Scientist: The target is a bacterial Ig-like domain-containing protein from Eubacteriales. Its site is made of strands and loops.

The target sequence is: MKRWLTLTLAGLLALSLAGCGSSDGAGSSAPQKINSSSSESSSVQTAGDPWGLTLSVKDVTPTGLTLVITQQGGSPSGELQYGGAYTLEVEQDGTWQNVPDIVDGNFAWDGMAYLVTMDGETEQAVDWNWLFGPLSPGHYRLSKEFMDFRDTGDYDTQLYEVEFDIP

The starting minibinder, 65 residues long, is: MERYYLLFAGILYYIGEVPANDPEELAEKIKKVLPDVEVEIVREENRTILIVRDKDGNESILVLP

Colleague: All the structures here are computed, and each edit's effect is inferred from predictions rather than measured. Every step builds on the incumbent, the best design so far.

Scientist: What does R3Y do in the binder's first strand?

Colleague: It is predicted to weaken binding greatly. Binder Arg3 forms a salt bridge with target Glu79, whereas tyrosine finds no stable contact, and the binder shifts. The positive charge probably matters, and arginine stays.

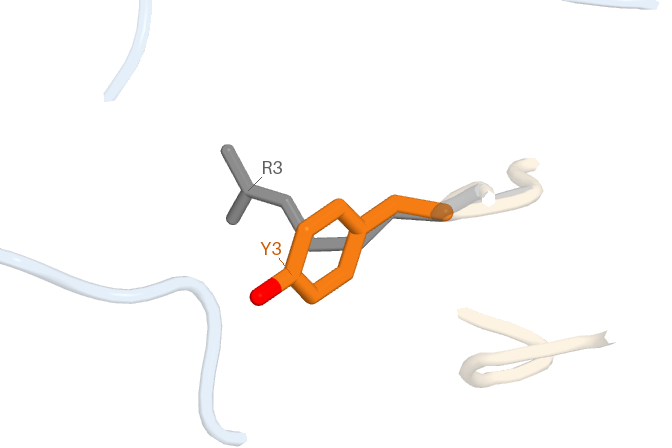
R3Y with the old binder overlaid on the new pose, old side chain gray and new orange; target residues, blue elsewhere, are too distant to appear. Dashes in these pictures mark polar contacts in a single prediction; only those that persist from model to model count as bonds in the text.

Scientist: And L12W, in the second strand?

Colleague: That scores above the start and becomes the incumbent. Binder Leu12 rests against target Met147, Phe149 and Tyr155. Tryptophan keeps those contacts and the backbone hydrogen bonds to target Gly153 and Tyr155, while also reaching Gly83, Gly111, Met112 and Ala113. Its broad ring seems to fill space that leucine leaves open.

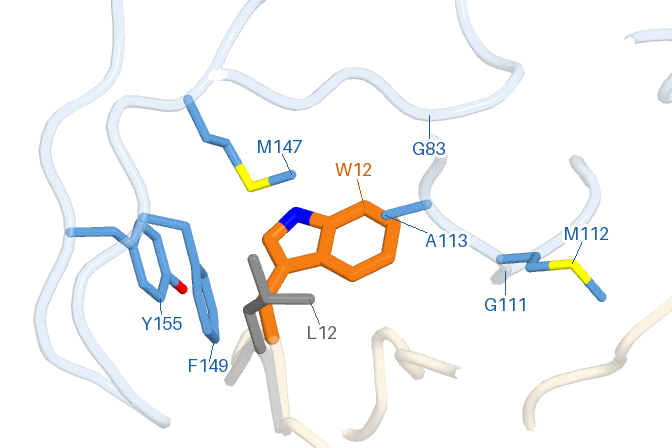
L12W, overlaid on the new pose, among target Gly83, Gly111, Met112, Ala113, Met147, Phe149 and Tyr155.

Scientist: What about Y5M, in the first strand?

Colleague: Predicted binding weakens. Binder Tyr5 hydrogen-bonds to target Glu79 and Gln81 and lies against Gln81, Ala113 and Phe149. Of these, methionine retains only Phe149, adding a backbone bond to target Gly111 as the binder moves. A flat ring may fit here better than a flexible chain.

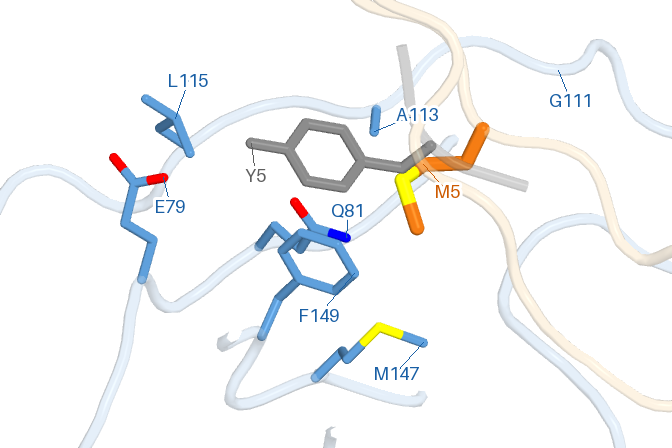
Y5M beside target Glu79, Gln81, Gly111, Ala113 and Phe149.

Scientist: Suppose W12A, Y13H and V63W come together?

Colleague: They score far below the incumbent, with no reliable placement of the binder. Beforehand, binder Tyr13 touches target Thr152, and binder Val63, in the fifth strand, meets target Asp110. Stripping away the binder's Trp12 ring is a plausible cause, but this step cannot separate the edits.

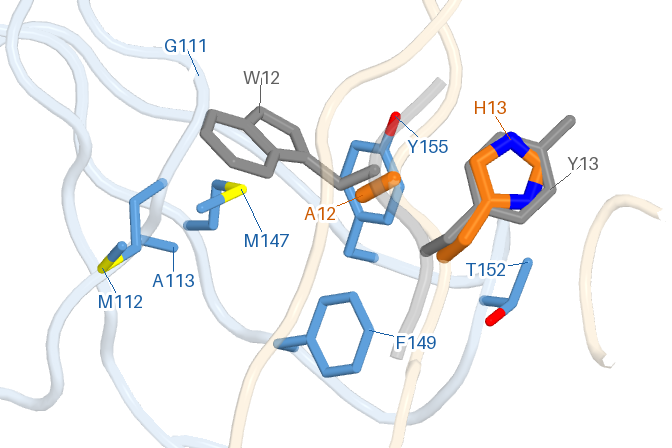
W12A and Y13H laid onto the earlier pose, near target Met147, Phe149, Thr152 and Tyr155.

Scientist: How about A9S, W12D and L62K?

Colleague: Binding is predicted to weaken sharply, again without a dependable arrangement. Binder Ala9 sits in a loop with no regular target contact, but binder Trp12 and Leu62 both touch target Met112. Burying charges against such a nonpolar surface is usually costly, which may explain the result.

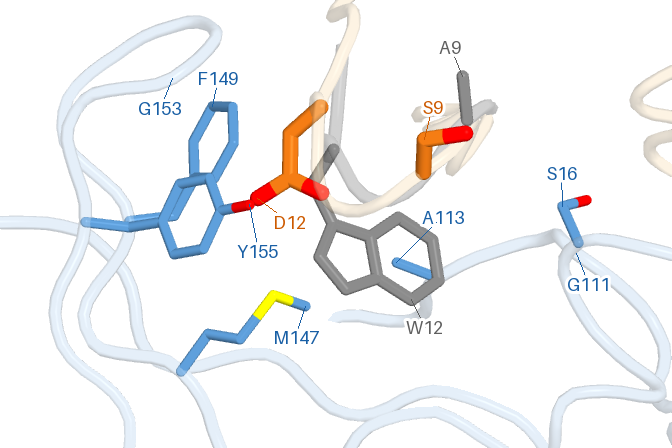
W12D and A9S laid onto the earlier pose, near target Ser16, Met147, Phe149 and Tyr155.

Scientist: What comes of Y5F with I61Y?

Colleague: The pair is predicted to strengthen binding, and both edits carry forward. Binder Phe5 gives up the hydroxyl's hydrogen bonds but still covers target Gln81, Ala113 and Phe149. In the fifth strand, binder position 61 trades contact with target Asp110 for target Leu7, Leu9 and Ala108, keeping its backbone bond to Gly111. The pose also changes, and neither edit can take sole credit.

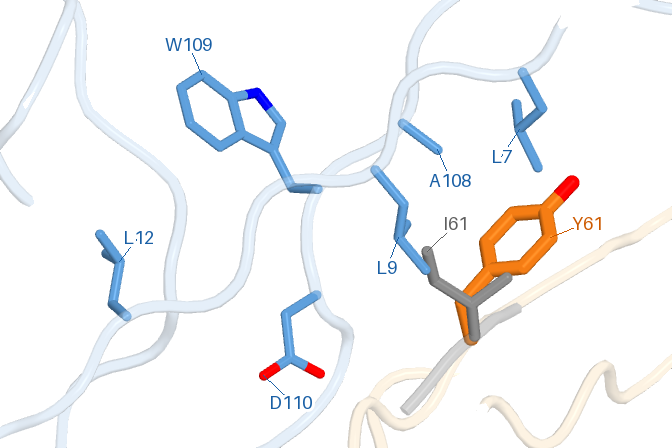
I61Y near target Leu7, Leu9, Ala108 and Asp110.

Scientist: Where do F5G and L62F leave the design?

Colleague: Far below the incumbent, with the binder's position uncertain. Glycine removes the ring lying on target Gln81, Ala113 and Phe149, and tends to loosen a strand. The larger side chain at binder position 62 might also crowd target Met112, so either edit could contribute.

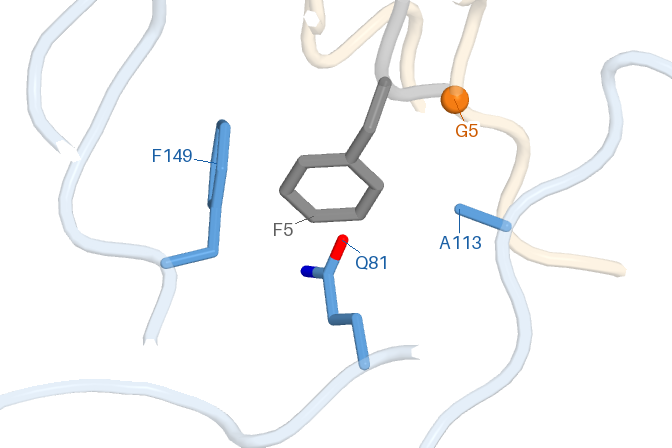
F5G beside target Gln81, Ala113 and Phe149.

Scientist: And R3A?

Colleague: It scores far below the incumbent. Alanine loses the salt bridge to target Glu79 and only grazes Ala113 and Leu115 as the binder repositions. Both a small and a large neutral replacement fare badly, which points to arginine's charge and reach.

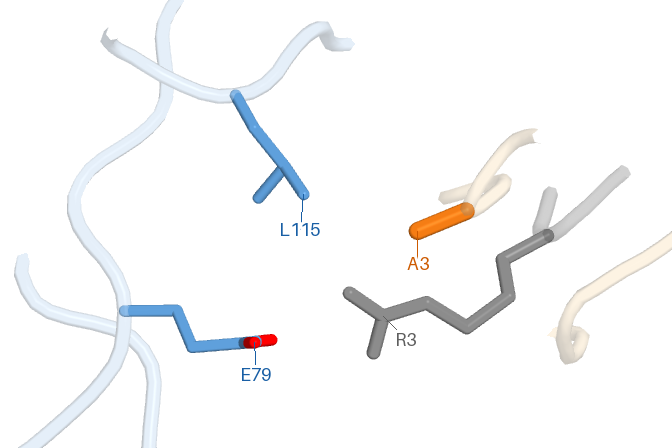
R3A with target Glu79 and Leu115.

Scientist: What happens with F5A, Y14S and E28R?

Colleague: They are predicted to weaken binding. Binder Ala5 still touches target Phe149 and makes a backbone bond with Ala113, but the ring's packing against Gln81 and Ala113 is gone. Binder Ser14 keeps the tyrosine's contacts with target Phe149 and Thr152, and binder position 28, in the first helix, has no lasting contact either way. The missing ring at position 5 is the likeliest cause.

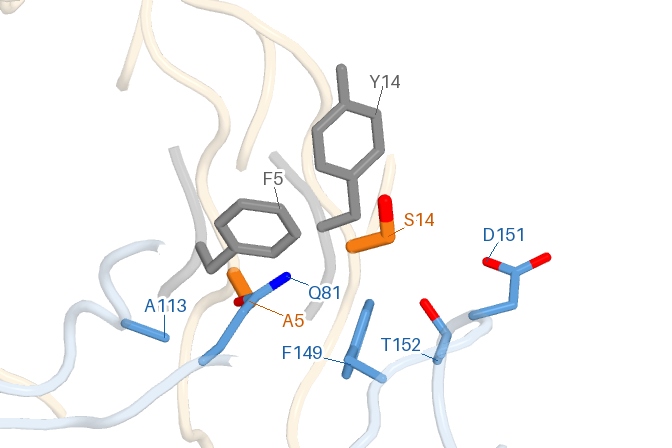
F5A and Y14S near target Gln81, Ala113, Phe149 and Thr152.

Scientist: How does Y14K fare in the second strand?

Colleague: It scores about level, so the incumbent keeps tyrosine. Lysine preserves the contact with target Phe149 and the backbone bond to Thr152, and adds a salt bridge with target Asp151. Pairing charges means partly stripping them of water, which may cancel the gain.

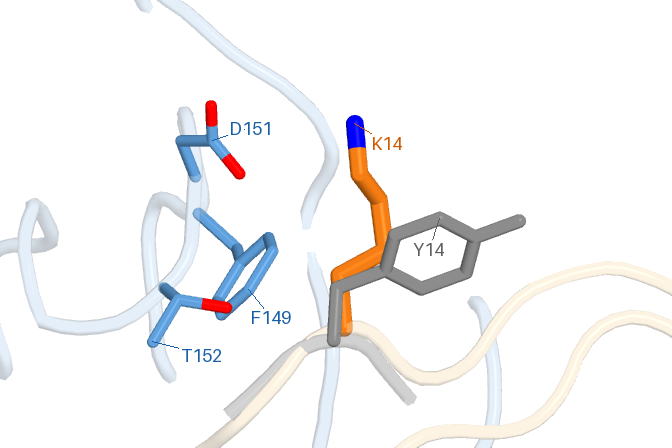
Y14K with target Phe149, Asp151 and Thr152.

Scientist: What about L7Q with R47V?

Colleague: That step scores below the incumbent. Binder Gln7 keeps leucine's backbone bond to target Gly111. In the fourth strand, binder Arg47 hydrogen-bonds to the backbone of target Leu9, which valine's side chain cannot do. The binder also moves and its Trp12 leaves target Gly83, though which edit drives that is unclear.

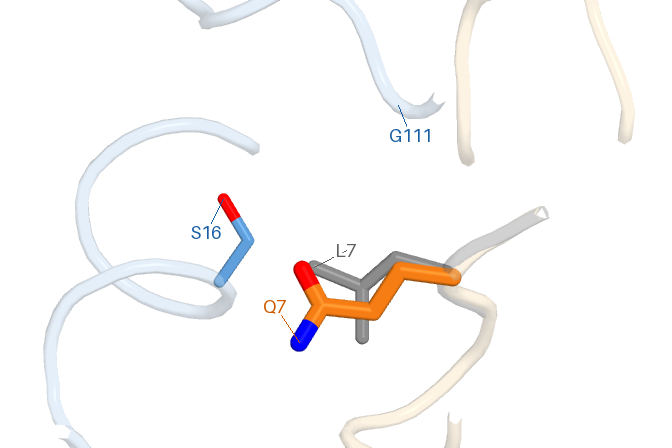
L7Q, overlaid on the new pose, near target Ser16 and Gly111.

Scientist: And Y61F alone?

Colleague: Predicted binding is essentially unchanged, and tyrosine remains. Phenylalanine loses touch with target Leu7 but retains Leu9, Ala108 and the backbone bond to Gly111. The hydroxyl appears to add little.

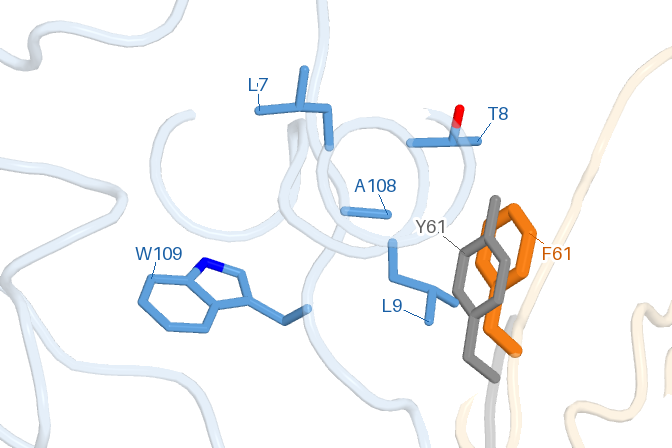
Y61F among target Leu7, Leu9, Ala108 and Trp109.

Scientist: What do R47W and Y61W do together?

Colleague: They are predicted to weaken binding greatly. Binder Trp47 merely brushes target Leu9, where arginine makes a hydrogen bond. Binder Trp61 holds the backbone bond to target Gly111 but loses the packing against Leu7, Leu9 and Ala108. These larger rings may simply have the wrong shape for their surroundings.

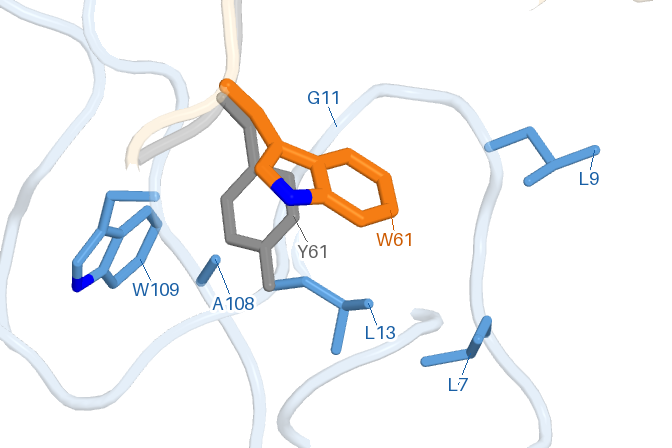
Y61W near target Leu7, Leu9, Ala108 and Trp109.

Scientist: Suppose the edits are L6M, Y61K and L62K?

Colleague: The result scores far below the incumbent. Binder position 6 only skims target Gly111 with either side chain. Both lysines hydrogen-bond with that glycine's backbone, but the packing against target Leu7, Leu9, Ala108 and Met112 disappears, and the binder settles differently. This stretch of the fifth strand seems to need nonpolar side chains.

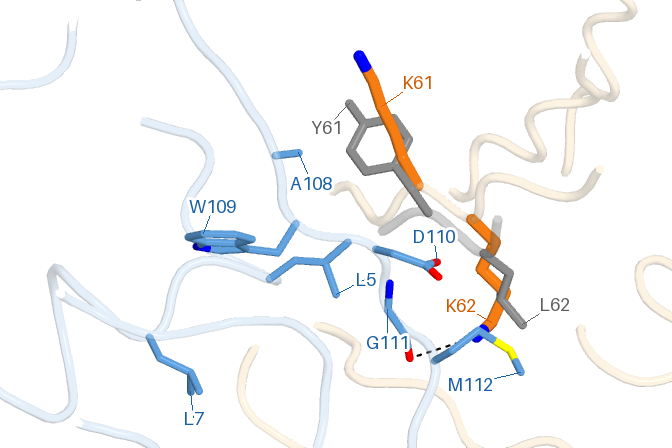
Y61K and L62K near target Leu7, Ala108, Asp110, Gly111 and Met112.

Scientist: What is the effect of L7E?

Colleague: Predicted binding weakens. The backbone bond to target Gly111 survives, but the pose changes, so that binder Phe5 no longer lies against target Ala113 and binder Trp12 leaves target Gly83. The glutamine variant loses that Gly83 contact too, suggesting that binder Leu7 helps position the nearby tryptophan.

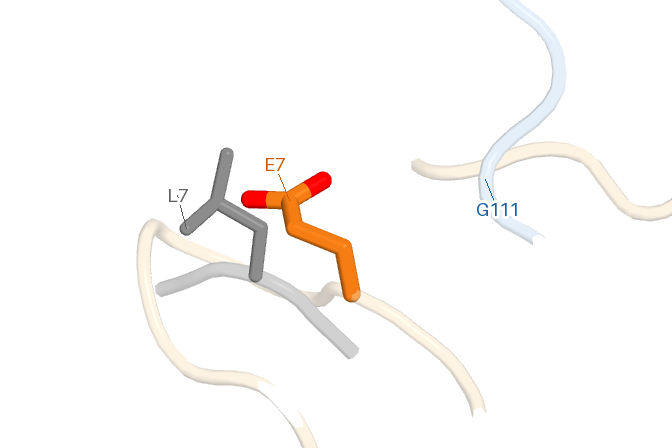
L7E beside target Gly111.

Scientist: How about F5Y, R47V and V63M?

Colleague: They score below the incumbent. Binder Tyr5 regains a hydrogen bond to target Glu79, while binder Val47 lacks arginine's bond to target Leu9. Binder Met63 stays on target Asp110 but exchanges target Leu9 for Leu12, and binder Tyr61 also leaves Leu9 in the altered pose. Every step replacing binder Arg47 has fared worse, although always alongside other edits.

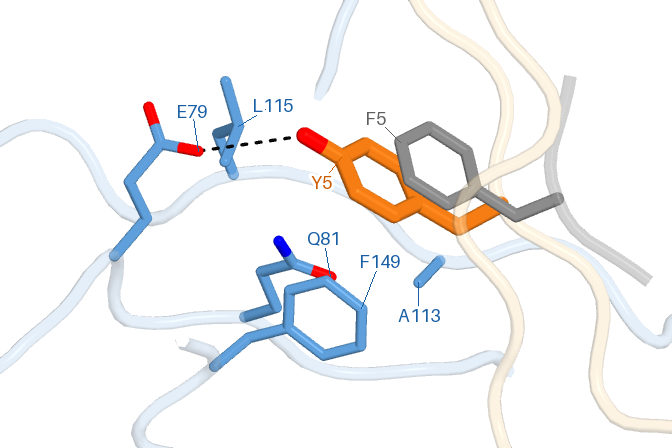
F5Y with target Glu79, Gln81, Ala113 and Phe149.

Scientist: And P23A, Y61I and L62M?

Colleague: They are predicted to strengthen binding, and all three enter the incumbent. Binder Ile61 rests on target Ala108 and Trp109, giving up Leu7 and Leu9 but keeping the Gly111 backbone bond. Binder Met62 touches target Met112 as leucine does, and binder Leu64 now joins it. Binder position 23, in the first helix, has no persistent contact before or after, so the contacts cannot explain any part it plays. A better-seated fifth strand is plausible, but no edit is isolated.

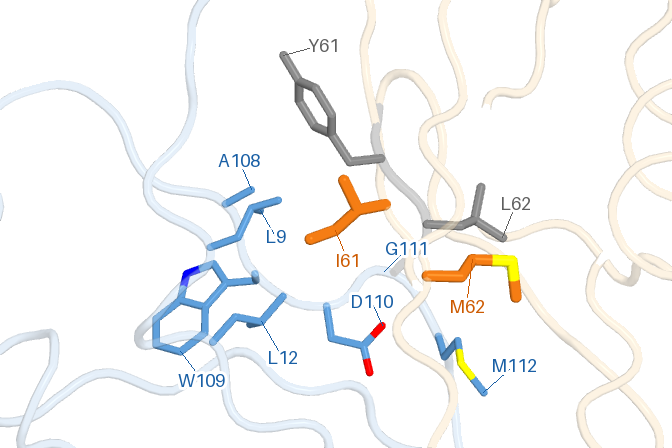
Y61I and L62M near target Leu9, Ala108, Trp109, Gly111 and Met112.

Scientist: What follows from F5S with I61L?

Colleague: A large drop in predicted binding. Binder Leu61 keeps isoleucine's contacts, whereas binder Ser5 retains only the backbone bond with target Ala113, losing all the ring's packing. Binder Val63 also drops its backbone bond to target Asp110. The small polar serine looks the more likely cause.

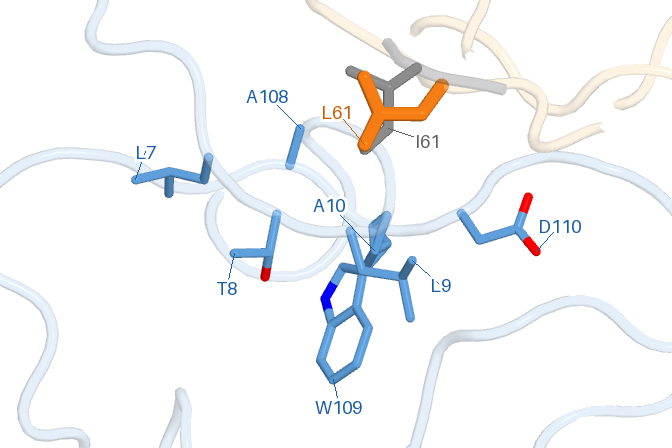
I61L near target Leu9, Ala108, Trp109 and Asp110.

Scientist: What does F5P do?

Colleague: It scores far below the incumbent, and no trustworthy pose emerges. Proline removes the aromatic ring, lacks a backbone amide hydrogen and fits poorly in strands. It probably disrupts both the packing and the backbone pairing with target Ala113.

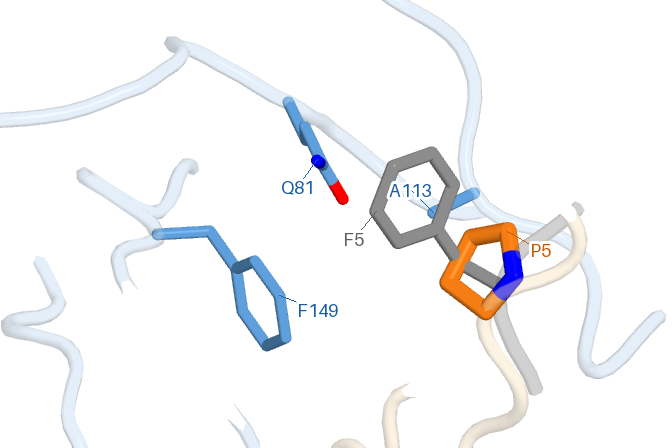
F5P beside target Gln81, Ala113 and Phe149.

Scientist: Which design is best overall?

Colleague: The one carrying Y5F, L12W, P23A and L62M, with position 61 back at its starting isoleucine. It scores far above the start, and its interface is predicted with confidence.

Its sequence is: MERYFLLFAGIWYYIGEVPANDAEELAEKIKKVLPDVEVEIVREENRTILIVRDKDGNESIMVLP

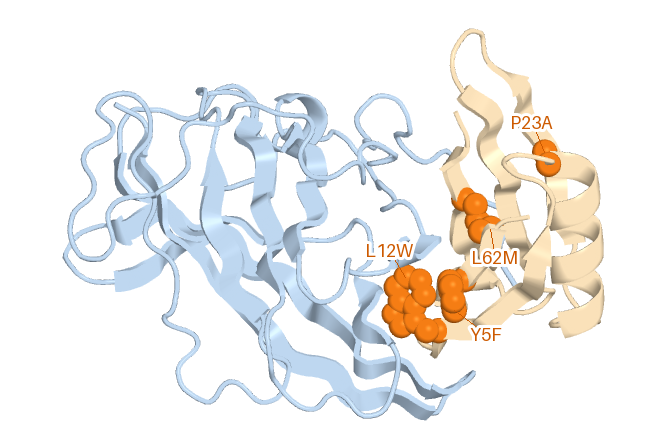
The whole final complex, target pale blue and binder pale orange, with side chains that differ from the start as orange spheres.

Scientist: So what does this target want from a binder?

Colleague: The predictions favor arginine at binder position 3 to pair with target Glu79, an aromatic ring at position 5 over target Gln81, Ala113 and Phe149, and tryptophan at position 12 to span target Met112, Met147, Phe149 and Tyr155. In the fifth strand, they favor nonpolar side chains such as binder Ile61 and Met62 against target Ala108, Trp109 and Met112. Backbone bonds to target Gly111, Ala113 and Gly153 accompany that packing. Binder Leu7 appears worth keeping, as does Arg47 on less direct evidence, while position 14 tolerates lysine.

They disfavor losing the charge at binder position 3, putting small residues or proline at 5, and placing glutamate at 7. Combined edits also argue against shrinking position 12, adding charge at 12, 61 or 62, and using tryptophan at 47 and 61.